Student: The target is alkylmercury lyase from Mycobacteriales: MMNLEILYVPGCPNAAVLDQRLRRAATGQPMELHIAHRVVEDVDRARVTGMAGSPTLLVDGRDPFAIPGQAPSLSCRLYPREDGGLDGAPSVAVLHEALFPLAARS

The starting nanobody, numbered sequentially along its chain, is: EVQLVESGGGLVKPGGSLRLSCAASGFTLGRQNSFWFRQAPGKEREFVSAIFGRVLRGYADSVKGRFTISRDNAKNSLYLQMNSLRAEDTAVYYCVTIIWTSSGEETYWGQGTLVTVSS

Predicted structure:
Amino acid sequence: MMNLEILYVPGCPNAAVLDQRLRRAATGQPMELHIAHRVVEDVDRARVTGMAGSPTLLVDGRDPFAIPGQAPSLSCRLYPREDGGLDGAPSVAVLHEALFPLAARS
Amino acid sequence: EVQLVESGGGLVKPGGSLRLSCAASGFTLGRQNSFWFRQAPGKEREFVSAIFGRVLRGYADSVKGRFTISRDNAKNSLYLQMNSLRAEDTAVYYCVTIIWTSSGEETYWGQGTLVTVSS
């Protein structure tokens, strides 16, 4: 079982996008997912929860896209795309690798 | 023992290019999240670039389009190609890797390599 948390600010449209992409990334996998949505409304809560911009994904309590020294933030979080652009959430392919780091099995 | 050793720094004129290398030993880079940070004199360390897992690369806005992070798993090395260098790129550049051990997550920093961009 995998415990996923989506940390987001009120009204963030990308929280739903992240949820949808996570579910697509897990399609066809035998692993059970628990996805919790956690609203974060202030910087002190962002610091405690580890939100580094909205939305933040935690996979079993860990941000797979964490940058050392990243600051807690209520701002929109942008994720690089494989083609060089920016997106409000990681792609399905990127999420699949973060959830199922296949390199550990091969 | 885990070590990260940067090289390739030096003096270069504005508009020039440098390629930084980071040789890792004591662990395998292949799946680790790895980063370049820099610290200019009198300033705090700042994020430059990241490689997450196998495919995802990120860049600070100030270097986007000019710098490219890469990793060569056969050489267990991380690289930063720096093009169109500017005076404000002058800094000590650090290789950084997050490693998962049986005791948890640990962050390792190299000693740094100096890049000076000057006429």

All structures and binding outcomes here are computed predictions rather than measurements.

What does p.Arg54Leu + p.Glu105Arg + p.Thr107Arg do to the binder?

Tutor: It greatly reduces predicted binding. In the starting binder, Arg54 in CDR2 makes a salt bridge and a backbone hydrogen bond with target Glu97. In CDR3, Glu105 grazes target Arg62 and Thr107 rests on target Pro68. The variant has no reliable placement. Losing the salt bridge and adding positive charge near Arg62 could both hurt, and the starting design stays.

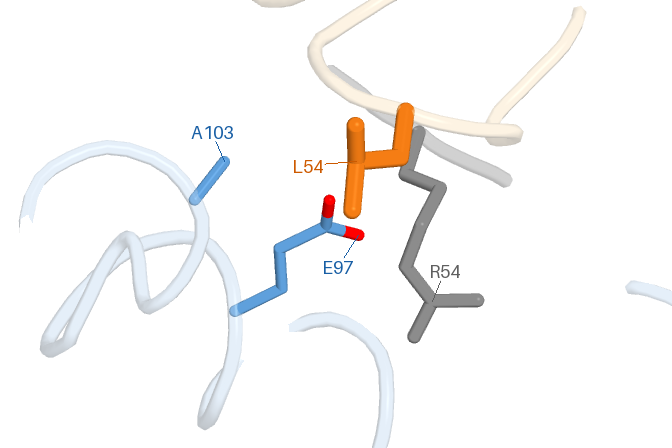
Binder p.Arg54Leu is overlaid on the earlier pose near target Glu97 and Ala103, with the old side chain gray, the new one orange and target residues blue. In every panel, a dashed line is a polar contact in that particular model; some don't hold up in repeat predictions, and the text doesn't count them.

Student: What about p.Gly30Arg + p.Gln32Phe?

Tutor: Predicted binding is improved, making this the best design so far. Neither CDR1 position touches the target consistently, before or after, so the contacts do not explain the gain. Both edits carry forward.

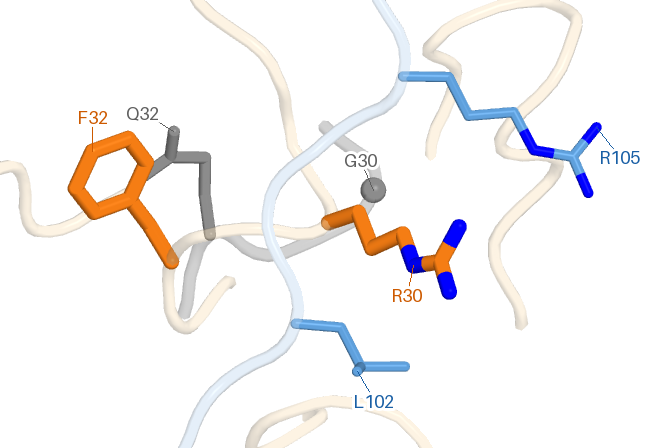
Binder p.Gly30Arg + p.Gln32Phe is shown with target Leu102 and Arg105.

Student: How does p.Arg30Tyr + p.Arg31Ile fare?

Tutor: Predicted binding is reduced, so both CDR1 arginines stay. Neither has a lasting target contact, nor does the new Tyr30, while Ile31 only brushes target Ala103. Removing two positive charges may matter, but no lost contact accounts for the result.

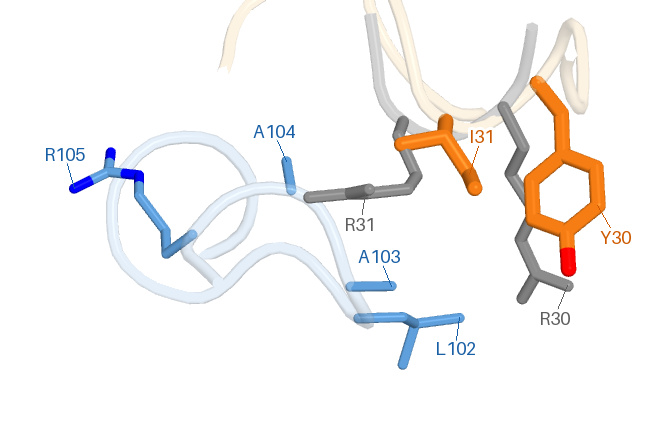
Binder p.Arg30Tyr + p.Arg31Ile appears with target Leu102, Ala103, Ala104 and Arg105.

Student: And p.Phe35Asp + p.Phe52Ile?

Tutor: That pair sharply reduces predicted binding and is dropped. Binder Phe35 in CDR1 lies against target Ile67 and Pro68, and Phe52 in CDR2 against target Phe65 and Ile67. The variant cannot be placed with confidence. A charged aspartate probably suits this nonpolar patch poorly, and isoleucine may cover less of it than a ring does.

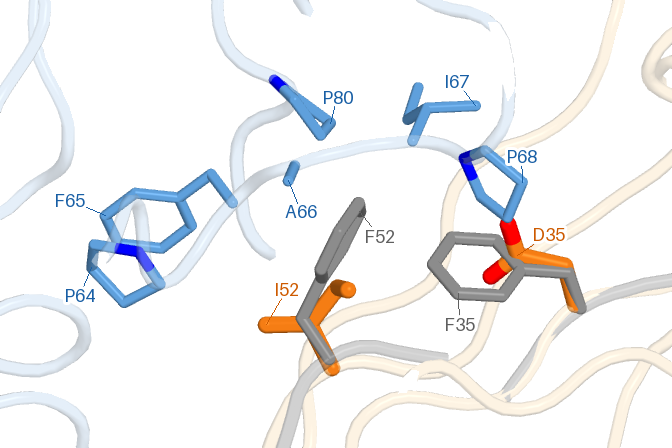
Binder p.Phe35Asp + p.Phe52Ile is laid onto the earlier pose beside target Phe65, Ile67 and Pro68.

Student: What happens with p.Asn33Trp + p.Val55Leu?

Tutor: Predicted binding is much reduced, and the variant is set aside. Binder Asn33 in CDR1 hydrogen-bonds to the backbone of target Pro64, while Val55 in CDR2 just reaches target Glu97. No dependable pose emerges after the edits. A bulky tryptophan may be unable to reproduce asparagine's bond, though this pair does not separate the two effects.

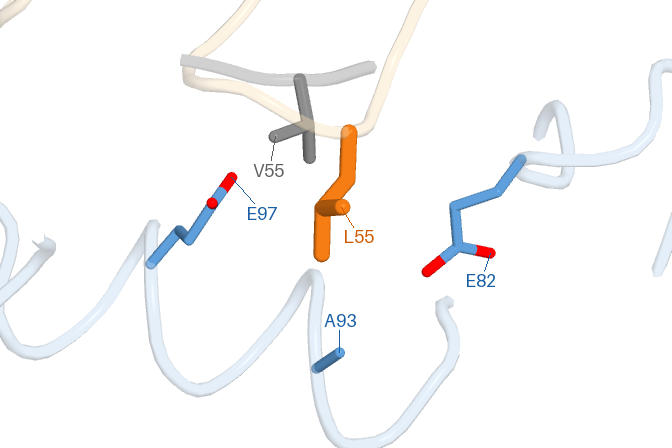
Binder p.Val55Leu is drawn with target Glu82, Ala93 and Glu97.

Student: What comes of p.Phe32Gln + p.Trp100Arg?

Tutor: Predicted binding is essentially unchanged, so the best design so far keeps Phe32 and Trp100. Binder position 32 has no stable contact either way. Trp100 in CDR3 leans on target Arg62, and its replacement puts two positive charges close together. That looks unfavorable, yet the pair of edits shows no clear cost.

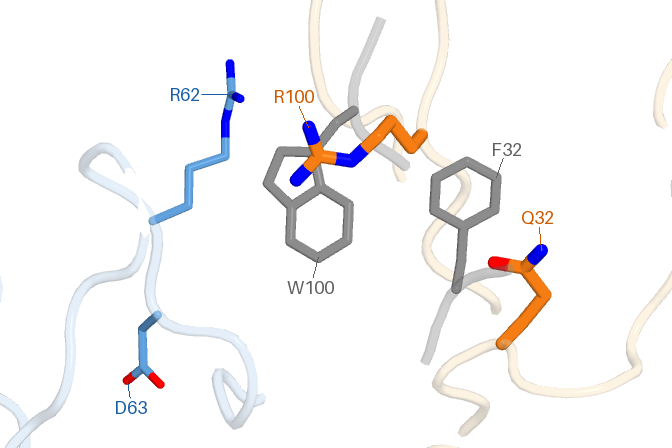
Binder p.Phe32Gln + p.Trp100Arg is shown with target Arg62 and Asp63.

Student: How about p.Thr28Val + p.Leu56Val?

Tutor: Here predicted binding is greatly reduced, and neither edit is kept. Binder Thr28 in CDR1 has no regular target partner, but Leu56 in CDR2 nestles among target Phe65, Pro80, Arg81 and Val94. The variant's placement is uncertain. Valine is shorter and branches nearer the backbone, so it plausibly fails to fill that space, although an effect from position 28 cannot be excluded.

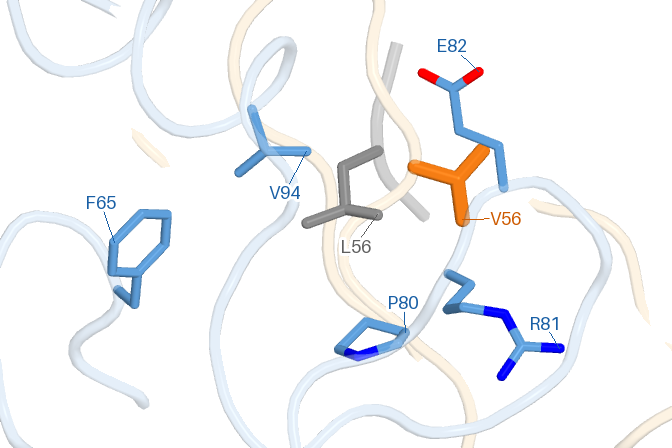
Binder p.Leu56Val appears among target Phe65, Pro80, Arg81 and Val94.

Student: What does p.Gly53Ala + p.Arg54Phe give?

Tutor: It reduces predicted binding and is not retained. In CDR2, Gly53 skims target Glu97, whereas Ala53 holds no steady contact. Binder Arg54 now lies against target Glu97 and Leu102, with its backbone hydrogen bond to Glu97. Phe54 meets target Val94 and Glu97 but lacks that bond. A neutral ring may be a poorer neighbor for the glutamate than a positive side chain.

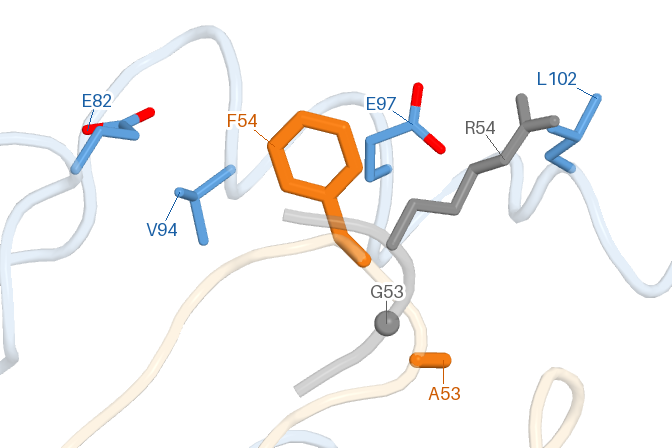
Binder p.Gly53Ala + p.Arg54Phe is drawn with target Val94, Glu97 and Leu102.

Student: And p.Asn33Gly + p.Glu105Ala?

Tutor: Predicted binding is strongly reduced, with no trustworthy pose, so both edits are discarded. Glycine has no side chain to replace binder Asn33 in bonding to the backbone of target Pro64, and it may loosen CDR1. Alanine removes a negative CDR3 charge that lightly touches target Arg62. Either loss could contribute.

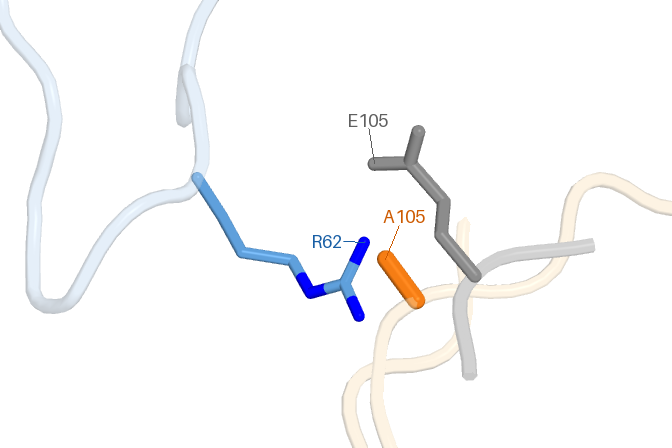
Binder p.Glu105Ala is shown beside target Arg62.

Student: What is the outcome for p.Val55Tyr + p.Val96Tyr?

Tutor: Predicted binding is heavily reduced, and both valines stay. Binder Val55 makes only glancing contact with target Glu97, while Val96 in CDR3 sits against target Pro68. The variant has no convincing placement. Tyrosine is much larger than valine, so crowding at either site is a possible cause.

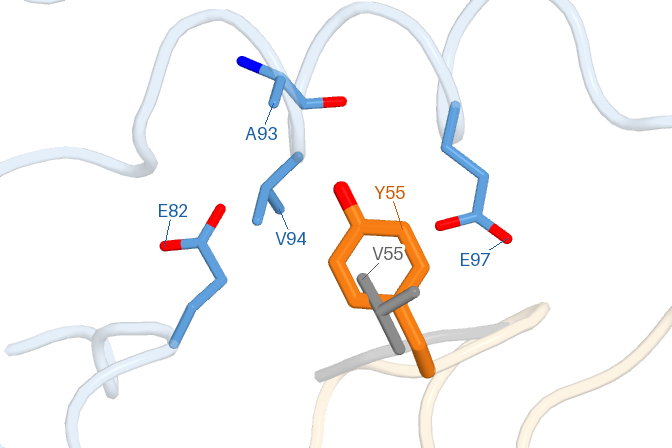
Binder p.Val55Tyr is superimposed on the earlier pose with target Glu82, Ala93, Val94 and Glu97.

Student: How does p.Phe35His + p.Arg54Tyr compare?

Tutor: It leaves predicted binding far reduced and is not adopted. Binder Phe35 covers target Ile67 and Pro68, and Arg54 engages target Glu97 and Leu102; the replacements cannot be located reliably. Histidine offers a smaller, more polar ring to the nonpolar patch, and tyrosine removes the positive charge near Glu97. Both may play a part.

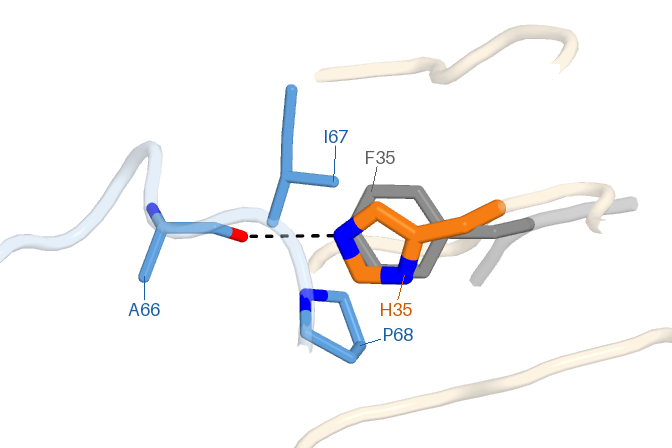
Binder p.Phe35His appears with target Ala66, Ile67 and Pro68.

Student: What about p.Arg30Tyr + p.Arg57Ile + p.Trp100Ala?

Tutor: Predicted binding is reduced, so the best design so far stands. Binder position 30 still lacks a firm contact, and position 57 in CDR2 grazes target Pro80 with either side chain. The visible difference is that Ala100 loses tryptophan's packing against target Arg62. Since the earlier Arg100 variant holds level, a long side chain may be useful here, but the other two edits could also be responsible.

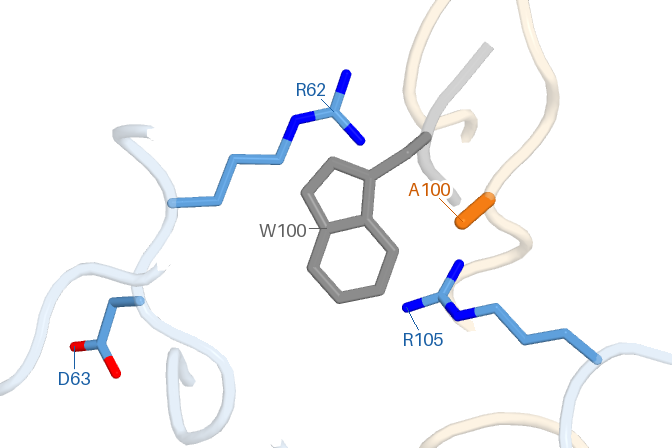
Binder p.Trp100Ala is drawn with target Arg62, Asp63 and Arg105.

Student: What follows from p.Asn33Asp + p.Gly53Leu?

Tutor: The pair reduces predicted binding and is left behind. With no reliable pose, the fate of binder position 53's faint contact with target Glu97 is unknown. Aspartate resembles Asn33 in shape, but its charged side chain cannot donate a hydrogen bond to the backbone carbonyl of target Pro64, which is a plausible reason.

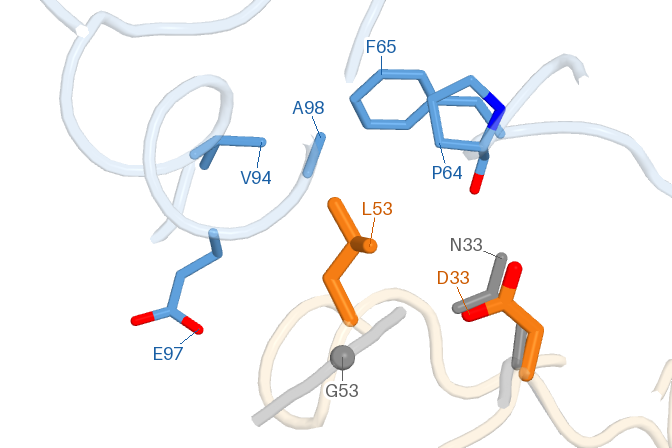
Binder p.Asn33Asp + p.Gly53Leu is shown with target Pro64, Phe65, Glu97 and Ala98.

Student: And p.Phe35Tyr + p.Gly53Leu + p.Gly58Phe?

Tutor: Predicted binding is improved, and all three edits enter the best design so far. Binder Tyr35 keeps the ring's contacts with target Ile67 and Pro68 and adds a hydrogen bond to the backbone of target Ala66. In CDR2, two glycines that scarcely reach the target give way to substantial side chains: Leu53 rests on target Glu97 and Ala98, and Phe58 on target Ile67 and Pro80.

These gains apparently outweigh the loss of binder Arg54's backbone bond to Glu97 and Thr107's contact with Pro68, though no single edit can take the credit. Leu53's presence here also suggests that Asp33 is the liability in the previous variant.

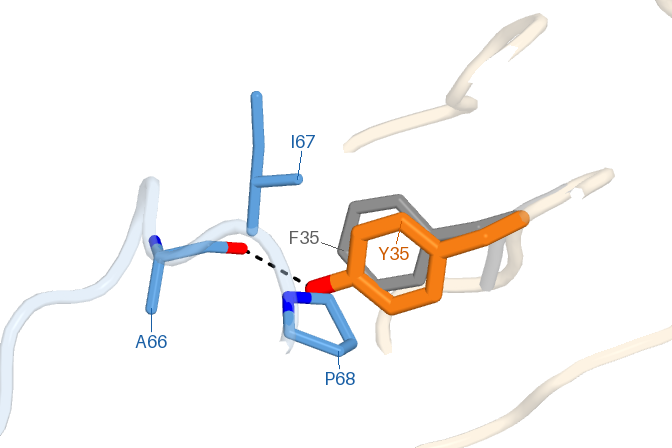
Binder p.Phe35Tyr appears beside target Ala66, Ile67 and Pro68.

Student: What does p.Tyr35Val + p.Leu53Lys + p.Glu105Trp do?

Tutor: Predicted binding is severely reduced, no clear pose remains, and none of the edits is kept. Valine lacks both the ring and the hydroxyl that binder Tyr35 presents to target Ala66 through Pro68. Lysine might pair with target Glu97, but may not match leucine's fit against Glu97 and Ala98. Binder Glu105 by now forms a salt bridge with target Arg62, which tryptophan cannot make. Any of these could matter.

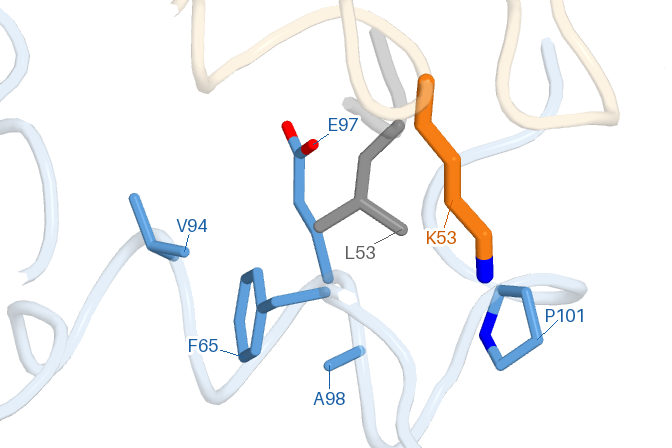
Binder p.Leu53Lys is overlaid on the earlier pose near target Phe65, Val94, Glu97 and Ala98.

Student: How does p.Phe32Asn + p.Val55Leu fare?

Tutor: Predicted binding is greatly improved, and both edits carry forward. Neither binder position holds a steady target contact before or after. The gains appear elsewhere in CDR2: Phe52 reaches target Pro80, Leu53 reaches target Phe65, and Arg54 regains its backbone bond to target Glu97. The edits may help the loops settle, but their shares are unknown. Leu55 also occurs in the earlier Trp33 variant, which points to tryptophan as the likelier problem there.

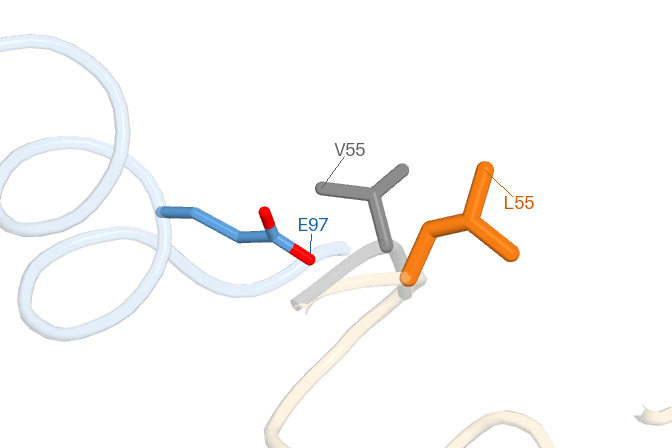
Binder p.Val55Leu is drawn with target Glu97.

Student: Which design is best overall?

Tutor: That last variant, whose sequence is: EVQLVESGGGLVKPGGSLRLSCAASGFTLRRNNSYWFRQAPGKEREFVSAIFLRLLRFYADSVKGRFTISRDNAKNSLYLQMNSLRAEDTAVYYCVTIIWTSSGEETYWGQGTLVTVSS

Relative to the start it carries p.Gly30Arg + p.Gln32Asn + p.Phe35Tyr + p.Gly53Leu + p.Val55Leu + p.Gly58Phe. Its predicted binding is greatly improved, and its interface is modelled with confidence.

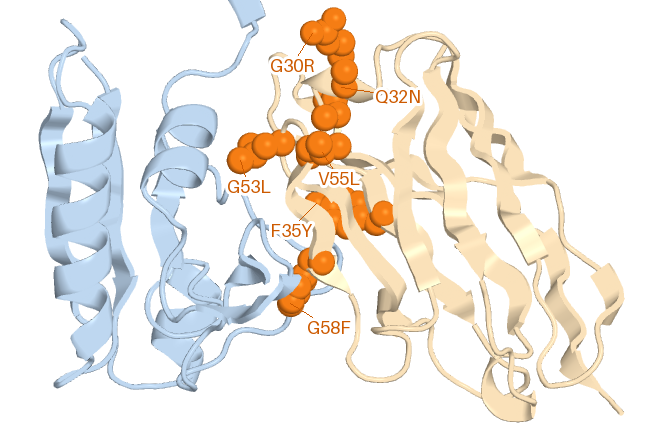
The whole final complex shows the target in pale blue and the binder in pale orange, with side chains that differ from the start as orange spheres.

Student: So what does this target want from a binder?

Tutor: The predictions favor aromatic and nonpolar cover for the target loop holding Phe65, Ile67 and Pro68. Binder Tyr35, Phe52, Phe58 and Ile98 supply it, along with framework Phe37 and Phe47 and a contact from Thr107. Leucines at binder positions 53 and 56 extend that cover to the target's helical Val94, Glu97 and Ala98, while Phe52, Leu56 and Phe58 share target Pro80.

They also favor three polar anchors: binder Asn33 to the backbone of target Pro64, Tyr35 to the backbone of target Ala66, and Arg54 to target Glu97. Binder Trp100 beside target Arg62 seems more negotiable, and positions without direct contacts can still matter, as the Asn32 and Leu55 pair shows.

Because the edits come in groups, the cautions are inferences. The predictions argue against replacing binder Asn33 or Arg54, putting a small or charged residue or histidine at 35, shrinking Phe52 or Leu56, and placing tyrosines at both 55 and 96.